# Side-chain swaps in a nanobody against a helix-turn-helix protein

A helical tryptophan, with its broad indole ring, was the most distinctive residue of the site studied on the target, a helix-turn-helix domain-containing protein from Brevundimonas sp. Every structure and outcome described here was computed rather than measured.

Target sequence: MHFRPAANDVLVAEDLAFVQWFGVSAGRARVLSMLWRAQGEIVSASCFGLSRRSVYVYVSELRMALDPGAIHTRSKSGYALTQSGLDECRAALGAMHRWWSSEAAESRSLAA

Starting nanobody: EVQLVESGGGLVQAGGSLRLSCVASGIILKNHRLAWYRQPPGNERDWVATIRGGLTAYADSVKGRFTVSRDNAKNTLYLQMNSLEPEDTATYYCWDRDDQIWGQGTLVTVSS

Numbering is sequential along each chain and follows no antibody scheme. Swaps always refer to the binder.

In the starting model, target W21 lay against binder T50, R52, L55 and A57, all in CDR2. Binder R33 in CDR1 hydrogen-bonded to the backbone of target F22, while R97 and Q100 in CDR3 reached target A65 and M64, respectively. From the binder's framework, Y37 met target L66, D67 and E88, W47 rested on the helix carrying E88, and D60 formed a salt bridge with target R90. This design served as the initial running best.

## 1. I28T+R52L+R97Y+D99A

The combination I28T+R52L+R97Y+D99A came out behind the start in the prediction. Binder I28 in CDR1 and D99 in CDR3 had made no steady contact, but the arginines had hydrogen-bonded to the target backbone, R52 at Q20 and R97 at A65. Losing these flexible donors may have mattered, although the variant could not be placed reliably on the target.

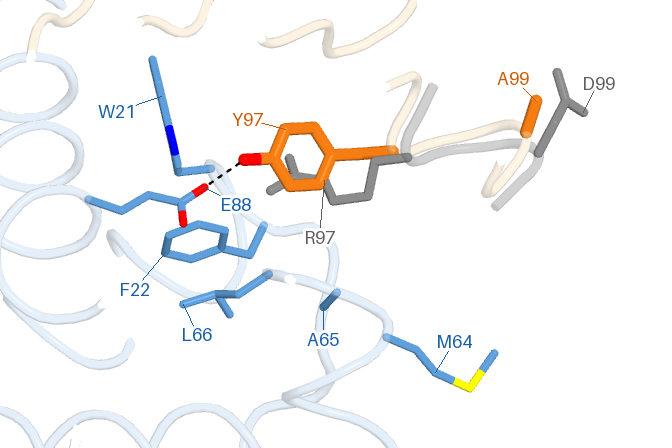
R97Y and D99A are shown near target F22, M64 and A65, with old side chains gray, new ones orange and target residues blue. Each close-up shows one of several predicted models, with close polar atoms joined by dashes; only those that persist from model to model count as bonds in the text.

## 2. R52W+A57L

R52W+A57L was predicted to weaken binding greatly. Both CDR2 residues had rested against target W21, and A57 also against target A91. Extra bulk could have crowded the indole, but the model offered no dependable arrangement in which to check this.

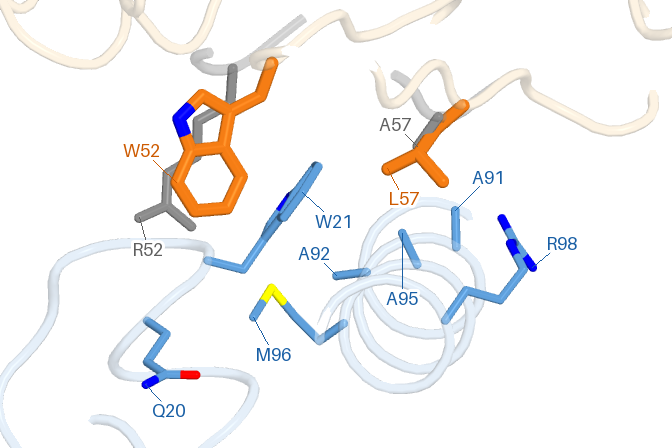
A57L and R52W appear with target Q20, W21, A91 and A95.

## 3. R33K+T50S+W95F+R97Y

With R33K+T50S+W95F+R97Y, the modelled interaction got weaker. The swaps shortened the donor to the target F22 backbone, removed a methyl group beside target W21 and replaced the arginine bonded to target A65. Binder W95 in CDR3 had only grazed target M64 and L66. The new complex was uncertain, and no single swap could be blamed.

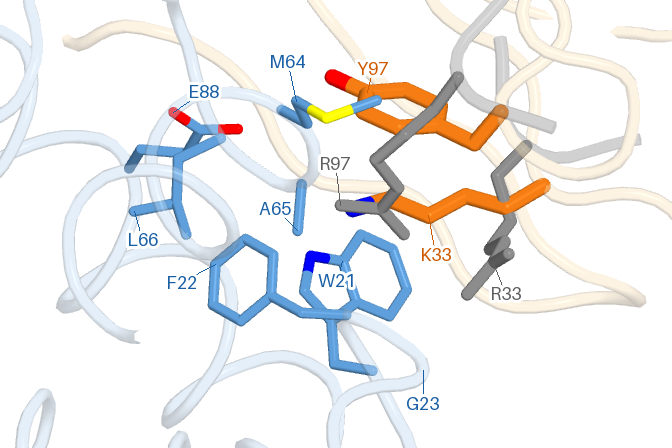
R97Y and R33K are drawn with target W21, F22, M64 and A65.

## 4. L55I+R97F

L55I+R97F was predicted to be harmful. Isoleucine moved the branch point of a side chain that had touched target W21 and W99, while the phenylalanine ring could not donate arginine's hydrogen bond to target A65. No trustworthy geometry emerged. Aromatic residues at binder position 97 had now repeatedly fallen behind, though always alongside other swaps.

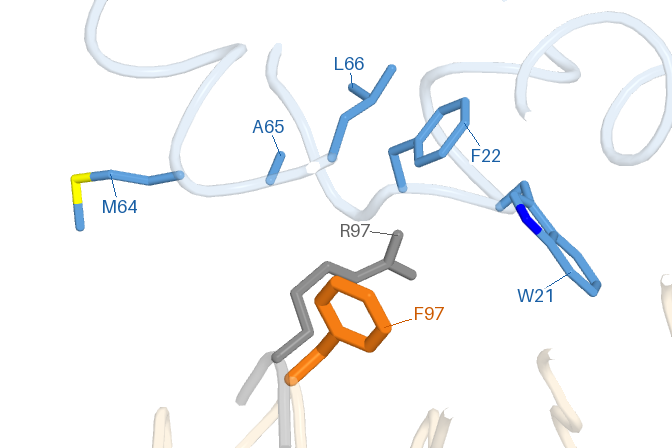
R97F is shown beside target F22, M64, A65 and L66.

## 5. A57L

The single swap A57L came out far behind in the prediction. Alanine's methyl group had sat against target W21 and A91, whereas the leucine variant found no convincing placement. The space was probably too tight for leucine's longer, forked side chain. This swap alone could therefore have accounted for the result of design 2.

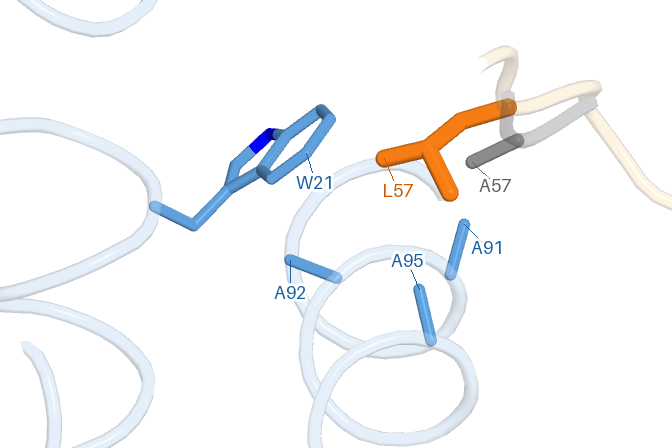
A57L is shown among target W21, A91, A92 and A95.

## 6. R33L+T50F+L55R+R97H

The modelled interaction got much weaker with R33L+T50F+L55R+R97H. The arginines bonded to the backbone of target F22 and A65 were replaced, and a large ring and a positive charge entered positions that had flanked target W21. Any of these might have been costly, and the unresolved complex did not distinguish among them.

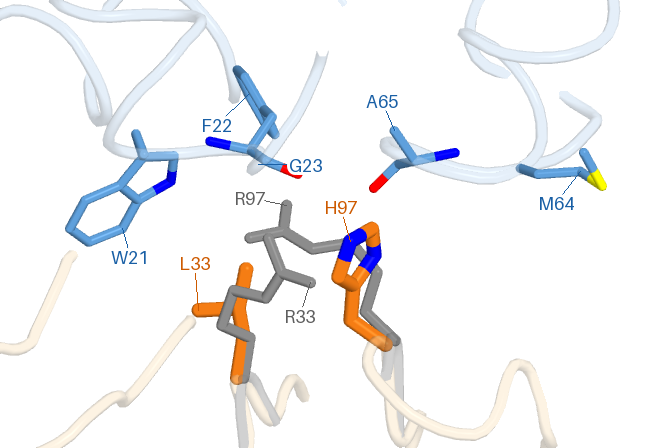
R97H and R33L are overlaid on the earlier design's pose, near target F22, M64 and A65.

## 7. R52M+L55V+T56W+A57M

R52M+L55V+T56W+A57M, confined to CDR2, was predicted to be very harmful. It remodelled much of the surface facing target W21 and enlarged binder T56, whose backbone had hydrogen-bonded to target R98. The new contacts could not be assigned with confidence. By analogy with leucine, methionine may have been too long for binder position 57.

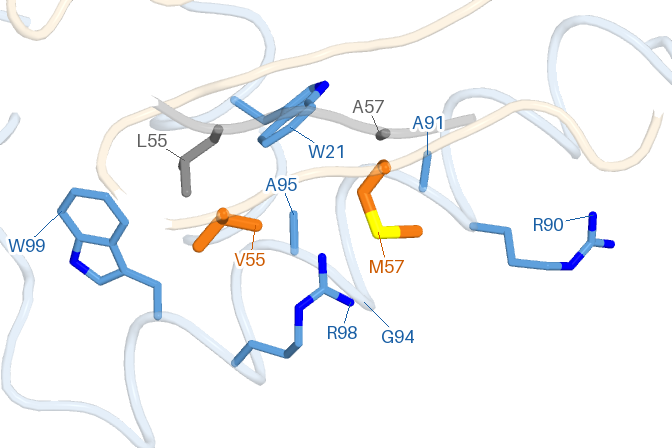
A57M and L55V appear with target W21, A91, R98 and W99.

## 8. R33Y+T50F

R33Y+T50F came out far behind in the prediction, leaving the start as the running best. Aromatic rings replaced both the arginine bonded to the target F22 backbone and the small threonine against target W21. Without a reliable model of the complex, this design alone could not show which ring was poorly tolerated.

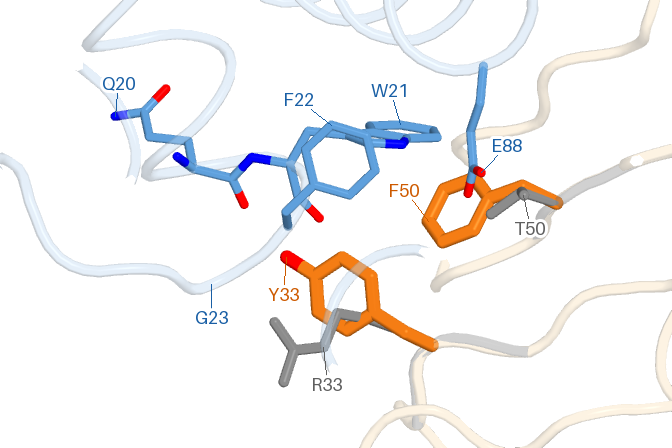
R33Y and T50F are laid onto the earlier design's pose, beside target W21, F22 and E88.

## 9. R33Y

R33Y alone was predicted to strengthen binding greatly and became the running best. Tyrosine gave up the bond to the target F22 backbone, but lay against target W21 and hydrogen-bonded to target W21 and E88. A ring with a polar tip plausibly suited this meeting of an indole and a carboxylate. Binder R52 also gained a bond to the target W21 backbone, and binder W95 settled against target L66. The comparison implicated T50F in the loss seen in design 8, perhaps through crowding.

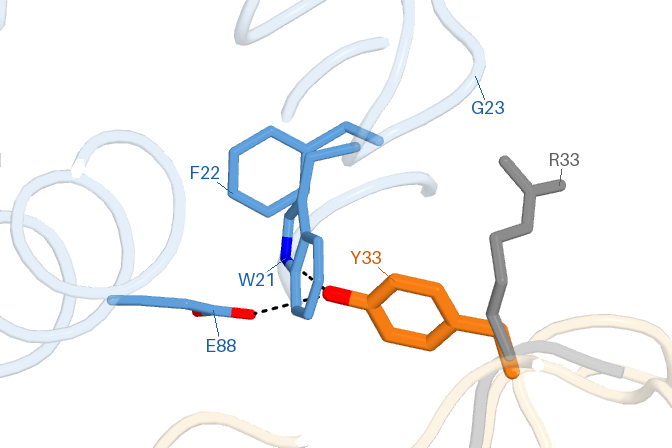
R33Y is shown with target W21, F22, G23 and E88.

## 10. L55F+Y58L+R97G+Q100Y

Adding L55F+Y58L+R97G+Q100Y made the modelled interaction much weaker. Glycine removed the side chain that had hydrogen-bonded to the backbone of target F22 and A65, and tyrosine replaced the glutamine bonded to target M64. In CDR2, L55 had touched target W21, while Y58 had only brushed target A91. Lost CDR3 anchoring was a plausible cause, but the variant's position remained uncertain.

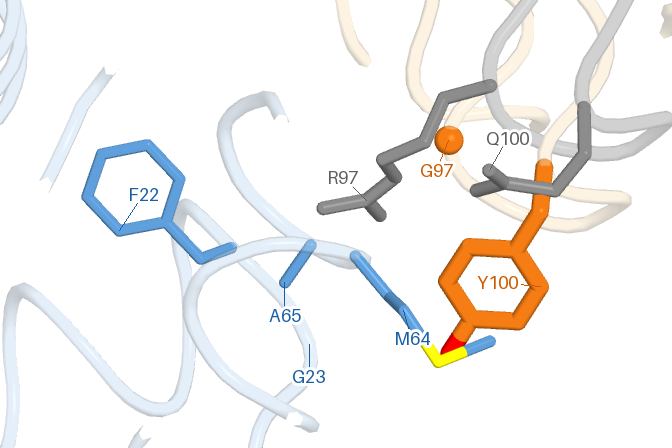
Q100Y and R97G are drawn near target F22, G23, M64 and A65.

## 11. Q100R

Q100R came out behind the running best in the prediction. Arginine still lay against target M64 but lost glutamine's hydrogen bond to its backbone. Elsewhere, binder Y33 lost its bond to target W21, binder W95 left target L66, and binder R97 lost its bond to the target A65 backbone. One CDR3 swap thus appeared to unsettle the wider interface in this background.

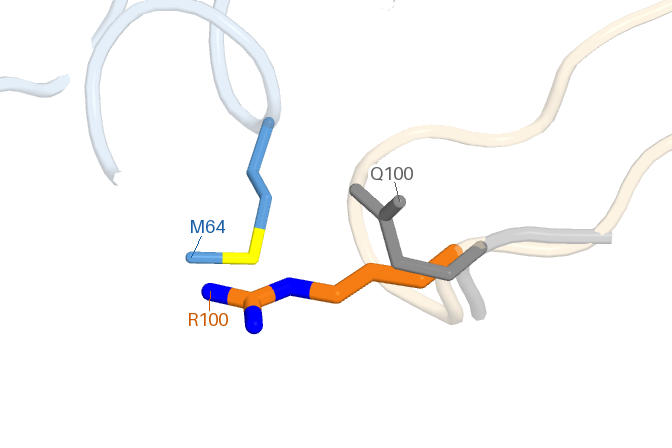
Q100R is shown beside target M64.

## 12. R52N+R97K

R52N+R97K was predicted to be helpful, and both swaps joined Y33 in the running best. Asparagine kept the packing and backbone bond at target W21 but no longer reached target Q20. Lysine kept the bond to the target F22 backbone and the packing against target A65, giving up arginine's other contacts. Binder Y37 also lost its hydrogen bond to target D67. These losses did not explain the gain, although smaller donors may have been easier to accommodate.

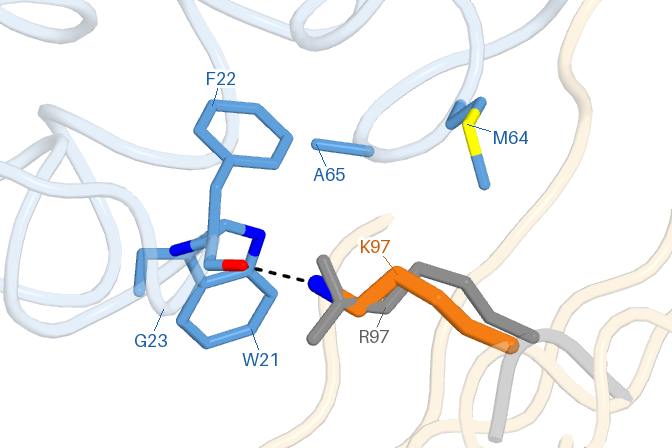
R97K appears with target F22, G23, M64 and A65.

## 13. L55Y

L55Y was predicted to weaken binding and was not kept. Like leucine, tyrosine rested against target W21 and W99, and it added a hydrogen bond to target S102. The contacts therefore gave no clear reason for the loss. Leucine's shape may have fitted the tryptophans better, and a new hydrogen bond can bring little when it merely replaces bonds to water.

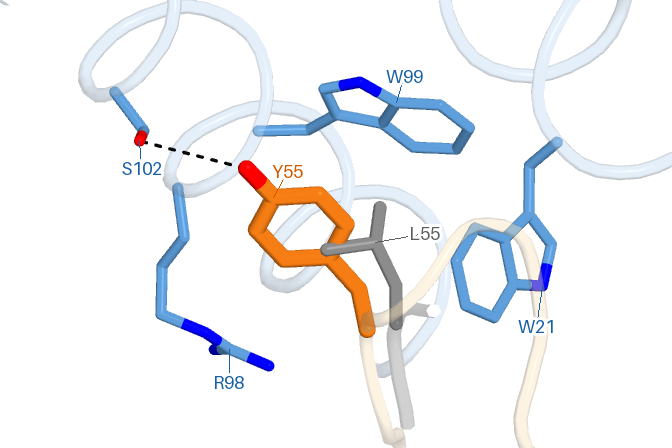
L55Y is shown among target W21, R98, W99 and S102.

## 14. Y33R+A57V+W95Y+Q100R

Y33R+A57V+W95Y+Q100R came out ahead in the prediction, and all four swaps were carried forward. The restored R33 bonded to the target W21 backbone and lay against target F22, replacing tyrosine's packing on W21. Valine kept alanine's contacts with target W21 and A91, perhaps filling the space without leucine's reach. Binder Y95 traded packing on target L66 for a bond to the target M64 backbone, which binder position 100 gave up.

Binder K97 shifted from target F22 to bond with the backbone of target A65 and L66 and form a salt bridge with target E88. Framework W102 gained contact with target D67, while binder D60 lost its salt bridge. Y95 may have compensated for the previously harmful Q100R, but no swap could be credited individually.

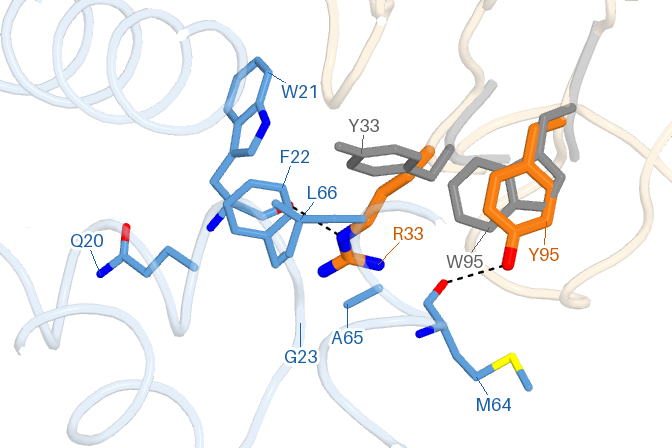
Y33R and W95Y are drawn with target W21, F22, M64 and L66.

## 15. N52R+V57A+K97R+R100Q

With N52R+V57A+K97R+R100Q, the modelled interaction got much weaker. Binder R52 only skimmed target Q20 and W21, lacking asparagine's backbone bond, and binder Q100 scarcely reached target M64. Alanine kept valine's partners. Binder R97 touched target F22 and retained the bond to target A65 and the salt bridge, but lost the bond to target L66. This design differed from the start only by W95Y, so that swap alone did not reproduce the accumulated gain.

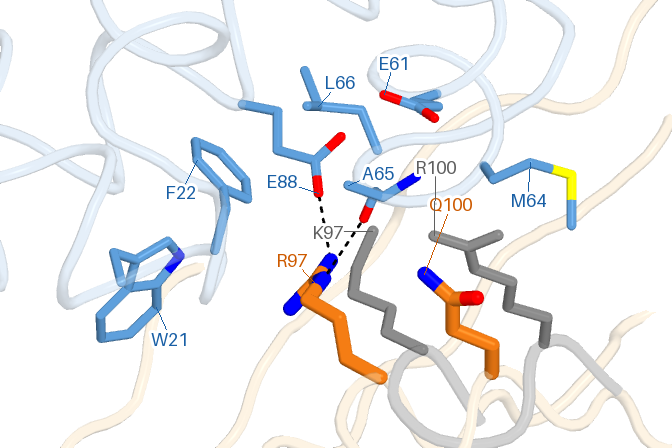
K97R and R100Q appear near target F22, M64, A65 and E88.

## 16. N52M+Y95L+K97V+R100I

N52M+Y95L+K97V+R100I was predicted to be severely harmful. Nonpolar side chains replaced those that had bonded to the backbone of target W21, M64, A65 and L66, and the charge paired with target E88 disappeared. The binder could not be positioned with confidence, but leaving those polar groups without partners was a likely cost.

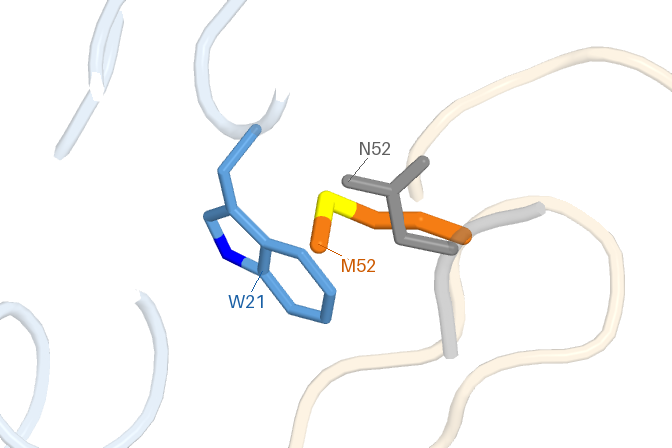
N52M is superimposed on the earlier design's pose, beside target W21.

## 17. R33F+L55W+K97I+R100F

R33F+L55W+K97I+R100F came out far behind in the prediction. It removed the backbone-binding donors at binder positions 33 and 97, along with the salt bridge, and introduced large rings at positions facing target W99 and M64. No credible arrangement was obtained, though added hydrophobic surface seemed a poor substitute for the polar contacts.

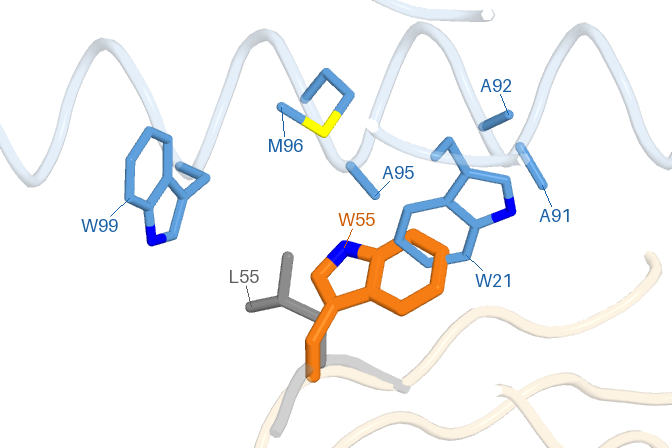
L55W is overlaid on the earlier design's pose, among target W21, A95, M96 and W99.

## The overall best and the target's preferences

Design 14 was the overall best. It differed from the start by R52N+A57V+W95Y+R97K+Q100R, came out far ahead of it in the prediction and had a confidently modelled interface.

Final nanobody: EVQLVESGGGLVQAGGSLRLSCVASGIILKNHRLAWYRQPPGNERDWVATINGGLTVYADSVKGRFTVSRDNAKNTLYLQMNSLEPEDTATYYCYDKDDRIWGQGTLVTVSS

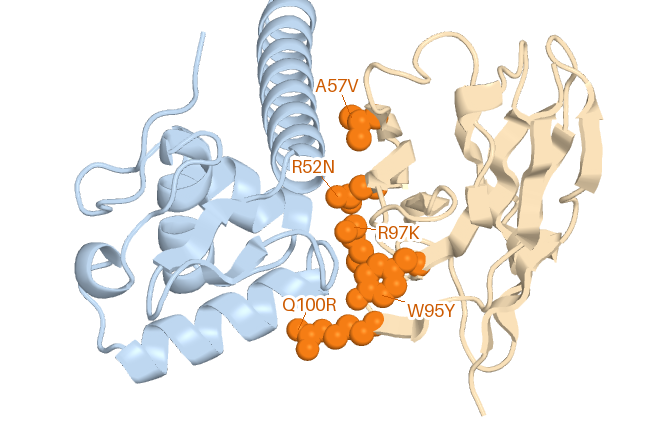
The whole final complex is shown with the target pale blue, the binder pale orange and the side chains that differ from the start as orange spheres.

Around target W21, the predictions favored compact CDR2 side chains: threonine at 50, asparagine at 52, leucine at 55, and valine or alanine at 57. Binder position 33 suited a residue able both to pack and to hydrogen-bond, either tyrosine or arginine depending on the surrounding swaps.

Along target M64 to L66, they favored CDR3 donors directed at the backbone, with tyrosine at 95 and lysine at 97, the latter also pairing with target E88. Binder position 100 packed against target M64, with glutamine preferred in the single-swap comparison and arginine succeeding only in combination. Framework Y37, W47 and W102 covered the region around target D67 and E88, and framework E44 bonded to target H72.

The clearest swaps to avoid were A57L, T50F and L55Y, together with wholesale replacement of polar side chains by hydrophobic ones. Overall, the predictions favored a binder that enclosed the target's tryptophan without crowding it and supplied hydrogen-bond partners to the nearby backbone.